The target is large ribosomal subunit protein eL18 from a Candidatus Bathyarchaeota archaeon. Its site is a largely helical surface, where hydrophobic residues such as Leu17, Trp29, Leu33, Leu36, Leu37 and Leu106 lie alongside the charged Arg40.

Target sequence: MLVKKTNPQLIELVKILQKASRKNCAPIWSAILQSLLKPRKHMARVNVGRIARVTRGGDTVAVPGKVLGSGKINHQITVAALGFSSTAVKRITSTGGRCITIGKLLEENPRGNHVKIIR

The starting design is an 85-residue minibinder that meets this surface mainly through its first and third helices.

Starting sequence: DNPFLIALVYMMLLVEDGDLKKALKMSKNIKKDADGKSKKDLRLFRMSLKRLIREMKKDKKISKKDYNIAVKYYKEIKRKEKAAQ

Folding the sequences together gives this model.
Amino acid sequence: MLVKKTNPQLIELVKILQKASRKNCAPIWSAILQSLLKPRKHMARVNVGRIARVTRGGDTVAVPGKVLGSGKINHQITVAALGFSSTAVKRITSTGGRCITIGKLLEENPRGNHVKIIR
Amino acid sequence: DNPFLIALVYMMLLVEDGDLKKALKMSKNIKKDADGKSKKDLRLFRMSLKRLIREMKKDKKISKKDYNIAVKYYKEIKRKEKAAQ
């Protein structure tokens, strides 16, 4: 899901980024930025099954790319990505998990603590 | 910690959303904070601007004026990067 911005939301997001930066940033945001700077043909495409194999219940993961629906997941996770297939959303949310944007992850966890990056 | 880096992440998220005019506006604000930044940080900003320009080339809705502004910013940041430590 794409996040659409207005001028008031942009101002609020800048304040959040400024606050987070004063306190501490985990290196995750550098890794995410470097992934976003790569040509789009190299954008990650990661199936739910692969995410399931490297995560446990309660984990938060960031995918700098698209999450696809192949495979099975039986534990609750939060996944932040640039996009999700409809099947991926269904499978992740059926376990109580969440599908969010990377922008939403930045708002919720600006320090980036305890986030796994999957490509 | 690095507010400049986080602002670049947000700029690139706008680019990925296709919101290129907003990404350009944000790049103007980021550029105001560019003086005194490390060579590494300025390189990341230059790369972000280059990616914005590439996406602007593909988008027929982007005016030539906005494209030229992005190119101007890219050249300014490239010069700052070369001068930085």

All structures and effects described here are computed predictions, not measurements, and real binding may differ.

With alanine in place of the binder's Pro3, binding is likely looser than in the starting design, which is retained. This first-helix proline has no lasting contact with the target, and the variant cannot be placed reliably, so the contacts offer no explanation.

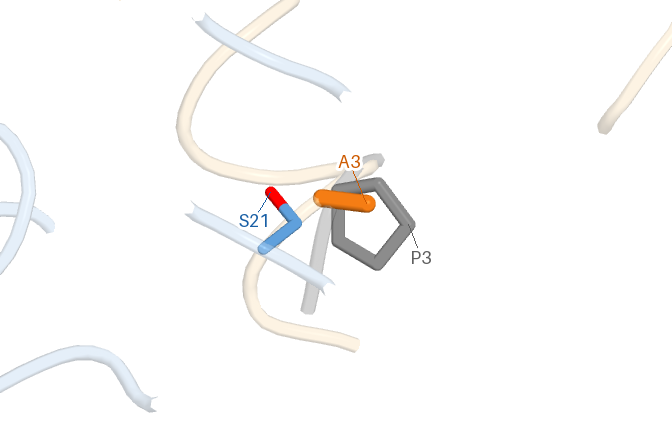
Alanine in place of Pro3, overlaid on the earlier pose near target Ser21, with the old side chain gray, the new one orange and the target's residues blue. Throughout, dashed lines are the polar contacts of just the one model drawn; the text goes by what most predictions agree on, which may be fewer bonds.

Proline in place of both Asn2 and Ile6 is thought to leave the binder better able to bind, and this variant becomes the best design so far. Position 2 gives up faint contact with the target's Ser21 and Cys25, while position 6 moves from the target's Leu17 and Leu106 to Trp29. Proline rings stack well against aromatic side chains, which may help. The binder's Arg51 also ceases to crowd the like-charged target Arg40.

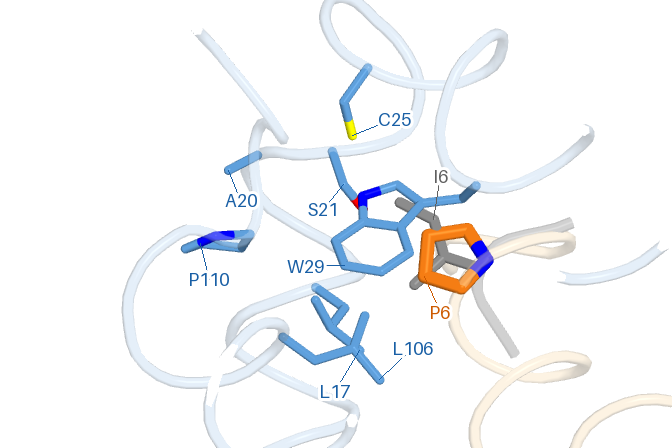
Proline in place of Ile6, with target Leu17, Trp29 and Leu106.

The variant with arginine in place of Met47 and lysine in place of Arg51 shows sharply reduced predicted binding and is dropped. In the binder's third helix, Met47 rests on target Leu37, and Arg51 hydrogen-bonds to the backbone of target Leu36 and Lys38. No dependable complex emerges, perhaps because a charge replaces a hydrophobic contact at position 47.

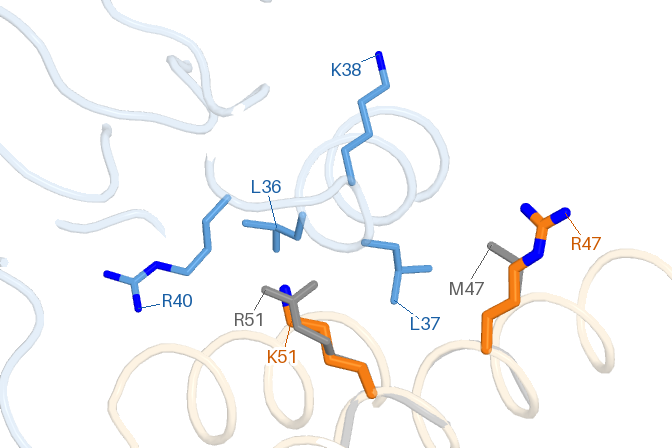
Arginine in place of Met47 and lysine in place of Arg51, overlaid on the earlier pose by target Leu36, Leu37, Lys38 and Arg40.

Following the introduction of serine in place of Pro6, the modelled complex is less stable, so proline stays. Where the ring lies against the target's Trp29, serine only grazes Trp29 and Leu106. A small polar side chain apparently covers this patch poorly, despite a new contact between binder Pro2 and target Ala26.

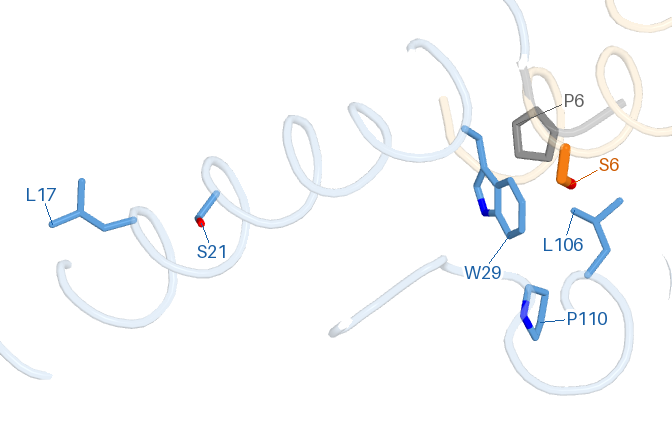
Serine in place of Pro6, with target Trp29 and Leu106.

With tyrosine in place of Asp19, glutamine in place of Met47 and threonine in place of Ser48, expected affinity falls steeply, and the edits are discarded. The binder's loop residue Asp19 has no regular partner, and Ser48 only brushes target Leu33 and Leu37. The variant's position is uncertain, but losing methionine against target Leu37 is again a plausible cause.

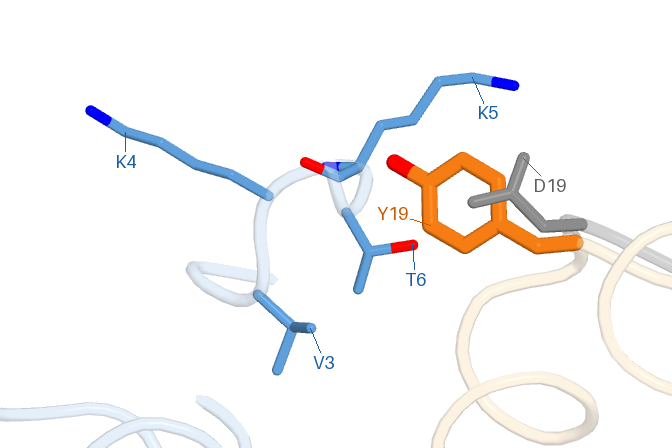
Tyrosine in place of Asp19, overlaid on the earlier pose near target Val3, Lys4, Lys5 and Thr6.

Serine in place of Asp1, alanine in place of Pro3 and asparagine in place of Lys61 give a binder likely tighter than the best design so far, and all are carried forward. Loop positions 1 and 61 stay clear of the target, whereas Ala3 now meets target Leu17. Alanine alone was unfavorable in the starting design, so its value may depend on the new prolines or the accompanying edits.

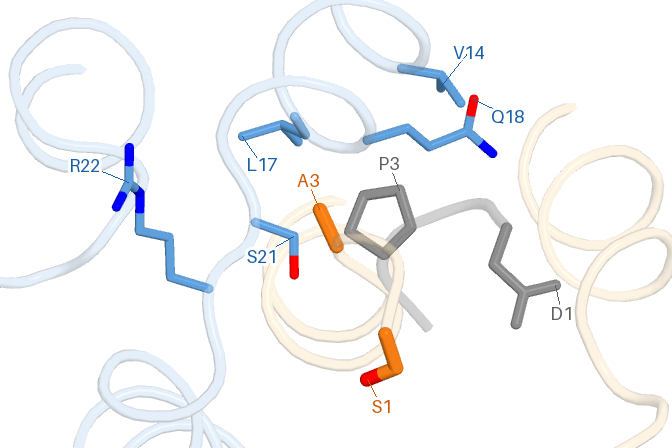
Alanine in place of Pro3 and serine in place of Asp1, with target Leu17, Gln18 and Ser21.

Arginine in place of Leu8 is thought to leave the binder far less able to bind, and is rejected. This first-helix leucine lies against the target's Leu33, and without it no clear arrangement is found. Holding a charge against a hydrophobic side chain is probably costly.

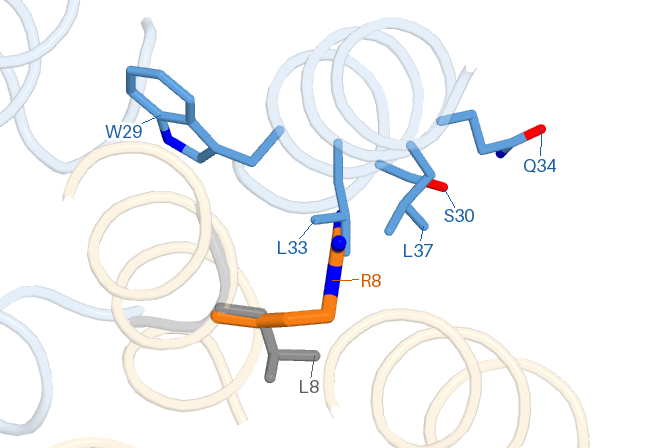
Arginine in place of Leu8, overlaid on the earlier pose by target Trp29, Leu33 and Leu37.

The variant with proline in place of Leu8 and threonine in place of Asp33 shows greatly reduced predicted binding and is set aside. Its placement is unresolved. The binder's Asp33, in the second helix, does not engage the target, so suspicion falls on proline, which removes the leucine facing target Leu33 and may distort the first helix.

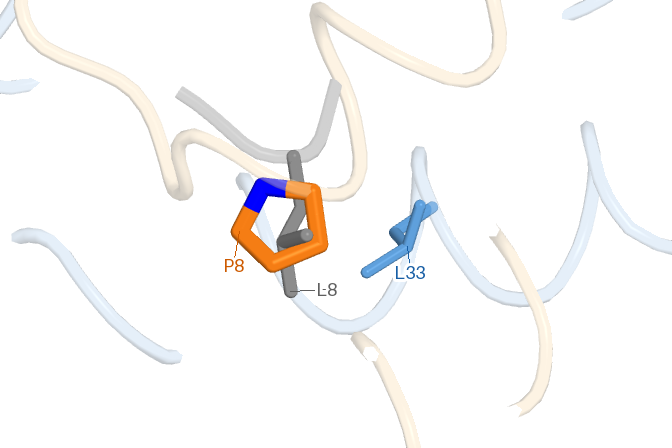
Proline in place of Leu8, overlaid on the earlier pose beside target Leu33.

Following the introduction of arginine in place of Lys22, the complex is predicted to be about equally stable, and the lysine is kept. This second-helix position goes from no steady contact to skimming the target's Asn7, while binder Pro2 reaches target Ser21. Exchanging positive side chains at the margin seems to matter little.

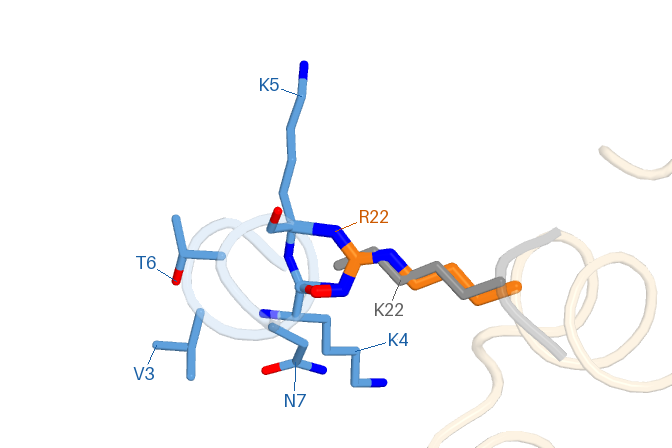
Arginine in place of Lys22, with target Lys5, Thr6 and Asn7.

With glutamate in place of Asp17, computed affinity holds, and the best design so far stands. Neither acidic side chain finds a lasting target partner from this point in the binder's first helix.

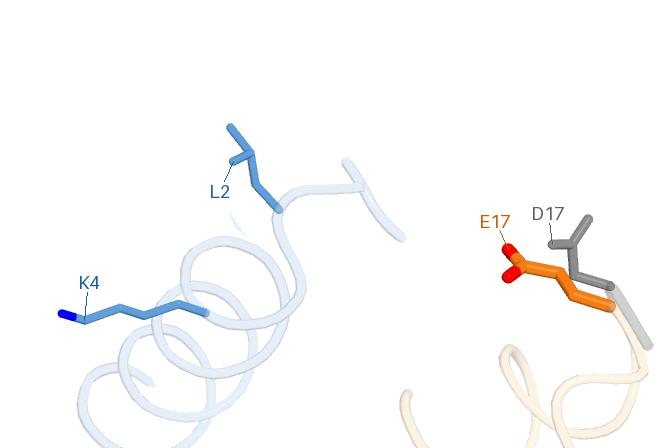
Glutamate in place of Asp17, near target Leu2 and Lys4.

With isoleucine in place of Asn29 and alanine in place of Ser48, the binder is likely tighter, and both edits are adopted. Ile29 brings the second helix into light contact with target Val14, where asparagine made none. Ala48 still brushes target Leu37, though no longer Leu33, and binder Ala3 gains target Ser21. Both edits replace polar groups near hydrophobic surface, which may explain the gain, but their shares cannot be separated.

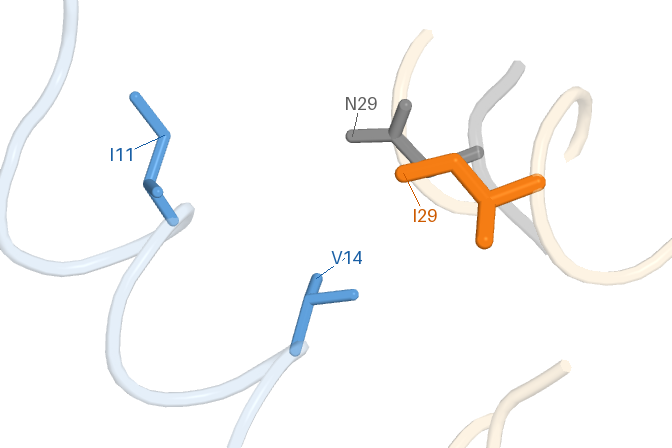
Isoleucine in place of Asn29, with target Ile11 and Val14.

Valine in place of Leu8 and tyrosine in place of Val9 are thought to leave the binder much less able to bind, and neither is kept. The binder's Val9 nestles among target Trp29, Ile32, Leu33 and Leu106, where tyrosine may be too large, while valine at position 8 may fall short of target Leu33. With no trustworthy structure for the variant, either could be responsible.

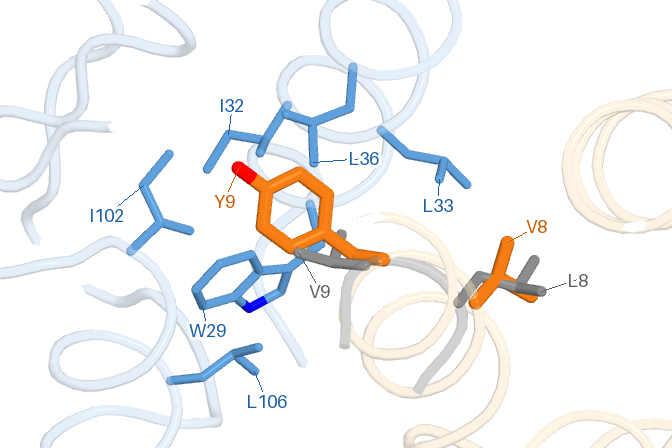
Valine in place of Leu8 and tyrosine in place of Val9, overlaid on the earlier pose by target Trp29, Ile32, Leu33 and Leu106.

The variant with glutamate in place of Leu8 and arginine in place of Lys40 shows much weaker predicted binding and is abandoned. It too lacks a well-defined placement. The binder's Lys40, in the third helix, only skims target Ser30 and Gln34, and arginine preserves its charge, so losing the leucine against target Leu33 is the likelier cause.

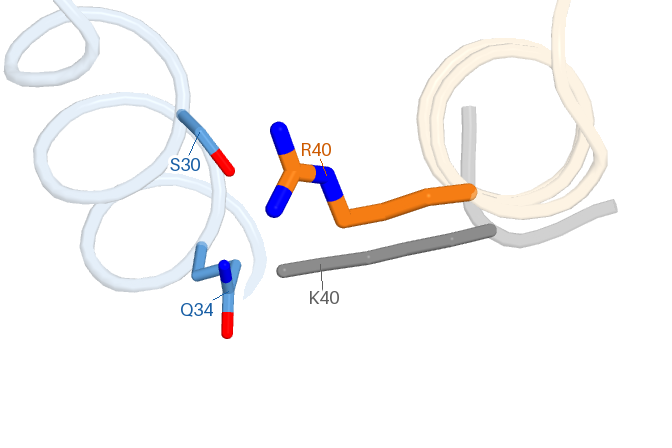
Arginine in place of Lys40, overlaid on the earlier pose near target Ser30 and Gln34.

Following edits that put phenylalanine in place of Glu16, tyrosine in place of Lys25 and isoleucine in place of Leu44, the modelled complex is about equally stable, so they are not adopted. Position 16 trades a salt bridge with target Arg40 for a backbone hydrogen bond to it and contact with Arg40, Met43 and Leu82. Tyr25 leaves the edge of target Leu10 for Asn7 and Ile11, while Ile44 keeps target Leu33 but loses Gln34. Gains and losses may cancel.

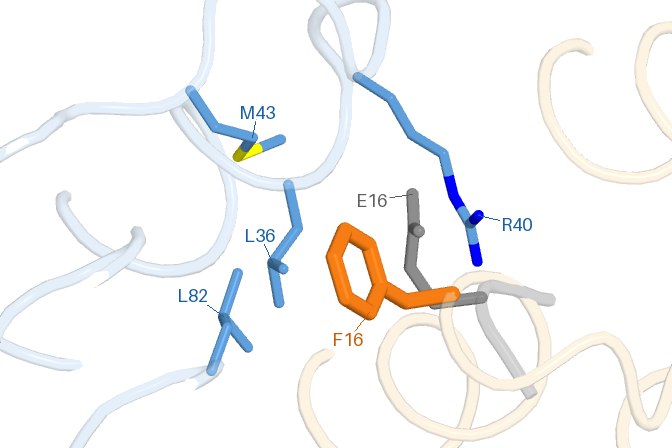
Phenylalanine in place of Glu16, with target Arg40, Met43 and Leu82.

With glutamate in place of Ala3, arginine in place of Leu44 and methionine in place of Glu55, predicted affinity decreases markedly, and the variant is dropped. Position 3 loses its backbone hydrogen bond with target Leu17 and its contact with Ser21. Arg44 stays against target Leu33 and hydrogen-bonds to Ser30, while position 55 loses slight contact with target Arg40. The binder shifts and its Val9 leaves target Leu106, suggesting that the new charges fit poorly.

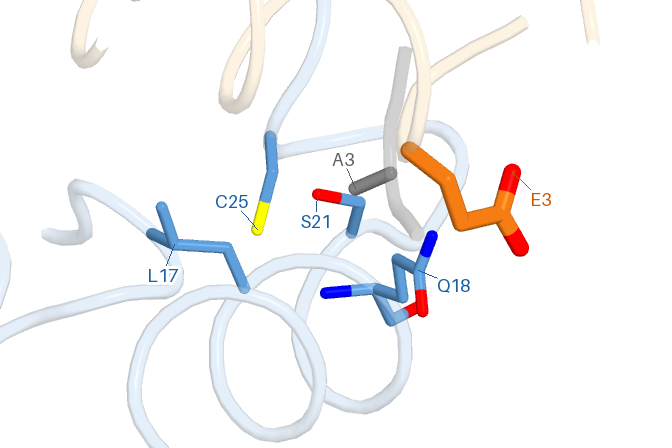
Glutamate in place of Ala3, with target Leu17 and Ser21.

Leucine in place of Tyr10, valine in place of Leu13 and lysine in place of Arg51 give a binder likely on par with the best design so far, which is retained. Binder position 10 keeps target Leu13 and Leu106 but loses target Leu10, and Val13 still reaches target Ile102. Lys51 preserves the hydrogen bonding to the backbone of target Leu36 and Lys38, and touches Leu37. Its tolerance here points to position 47 as the trouble in the earlier variant containing Lys51.

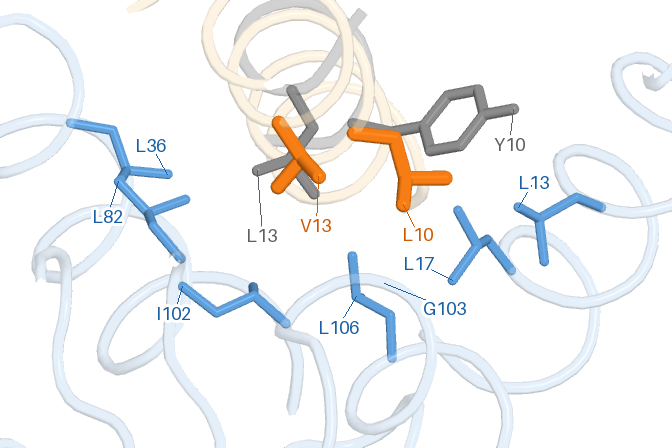
Leucine in place of Tyr10 and valine in place of Leu13, with target Leu13, Ile102 and Leu106.

Leucine in place of Glu16 is thought to leave the binder better able to bind, and it is carried forward. The salt bridge with target Arg40 gives way to a backbone hydrogen bond with that residue, and the leucine settles against target Leu36 and Met43. Binder Pro6 also reaches target Cys25. Covering hydrophobic surface appears to be worth more here than pairing charges.

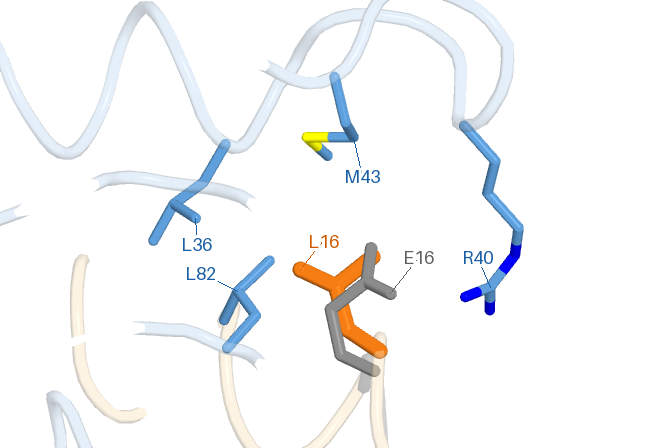
Leucine in place of Glu16, with target Leu36, Arg40 and Met43.

The variant with isoleucine in place of Val9 and glutamine in place of Arg51 shows reduced predicted binding and is not kept. Ile9 touches the same target residues as valine. Gln51 hydrogen-bonds to the backbone of target Leu37 and removes the like-charge proximity to Arg40 that has by now returned. However, binder Met12 loses target Leu33, binder Pro6 loses Cys25, and binder Leu16 moves from Leu36 to Leu82. Extra bulk at position 9 may displace the helix, though glutamine could also contribute.

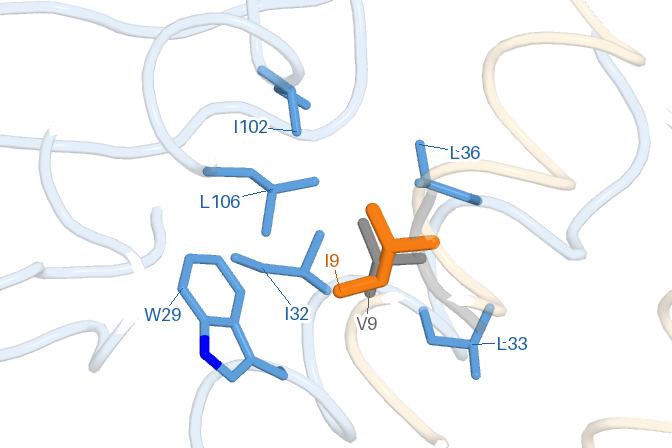
Isoleucine in place of Val9, with target Trp29, Ile32, Leu33 and Leu106.

The best design overall therefore carries Ser1, Pro2, Ala3, Pro6, Leu16, Ile29, Ala48 and Asn61. It is predicted to bind far better than the starting design, with a confidently modelled interface.

Final sequence: SPAFLPALVYMMLLVLDGDLKKALKMSKIIKKDADGKSKKDLRLFRMALKRLIREMKKDKNISKKDYNIAVKYYKEIKRKEKAAQ

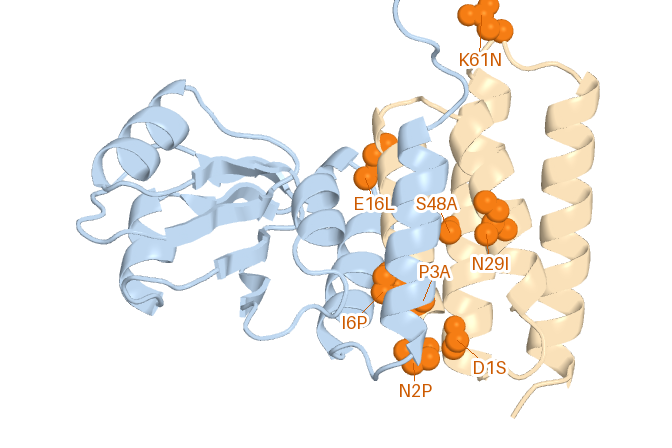
The final complex, with the target pale blue, the binder pale orange and side chains that differ from the start as orange spheres.

For this target, the predictions favor a hydrophobic face on the binder's first helix. It offers a small residue at position 3 by target Ser21, proline at 6 against Trp29, leucine at 8 against Leu33, and a compact valine at 9 among Trp29, Ile32, Leu33 and Leu106. Binder Tyr10, Met12 and Leu13 extend this face, with some latitude at 10 and 13, and leucine at 16 is preferred to a salt-bridging glutamate. On the flanks, binder Met26 and Ile29 cover target Val14, while binder Leu44 and Met47 cover target Leu33 and Leu37. Arginine or lysine appears acceptable at binder position 51.

The predictions argue against replacing the binder's Leu8, putting serine at position 6, or placing polar or charged side chains at 47. On the less direct evidence of combined edits, they also discourage extra bulk at 9 and charges at 3 and 44.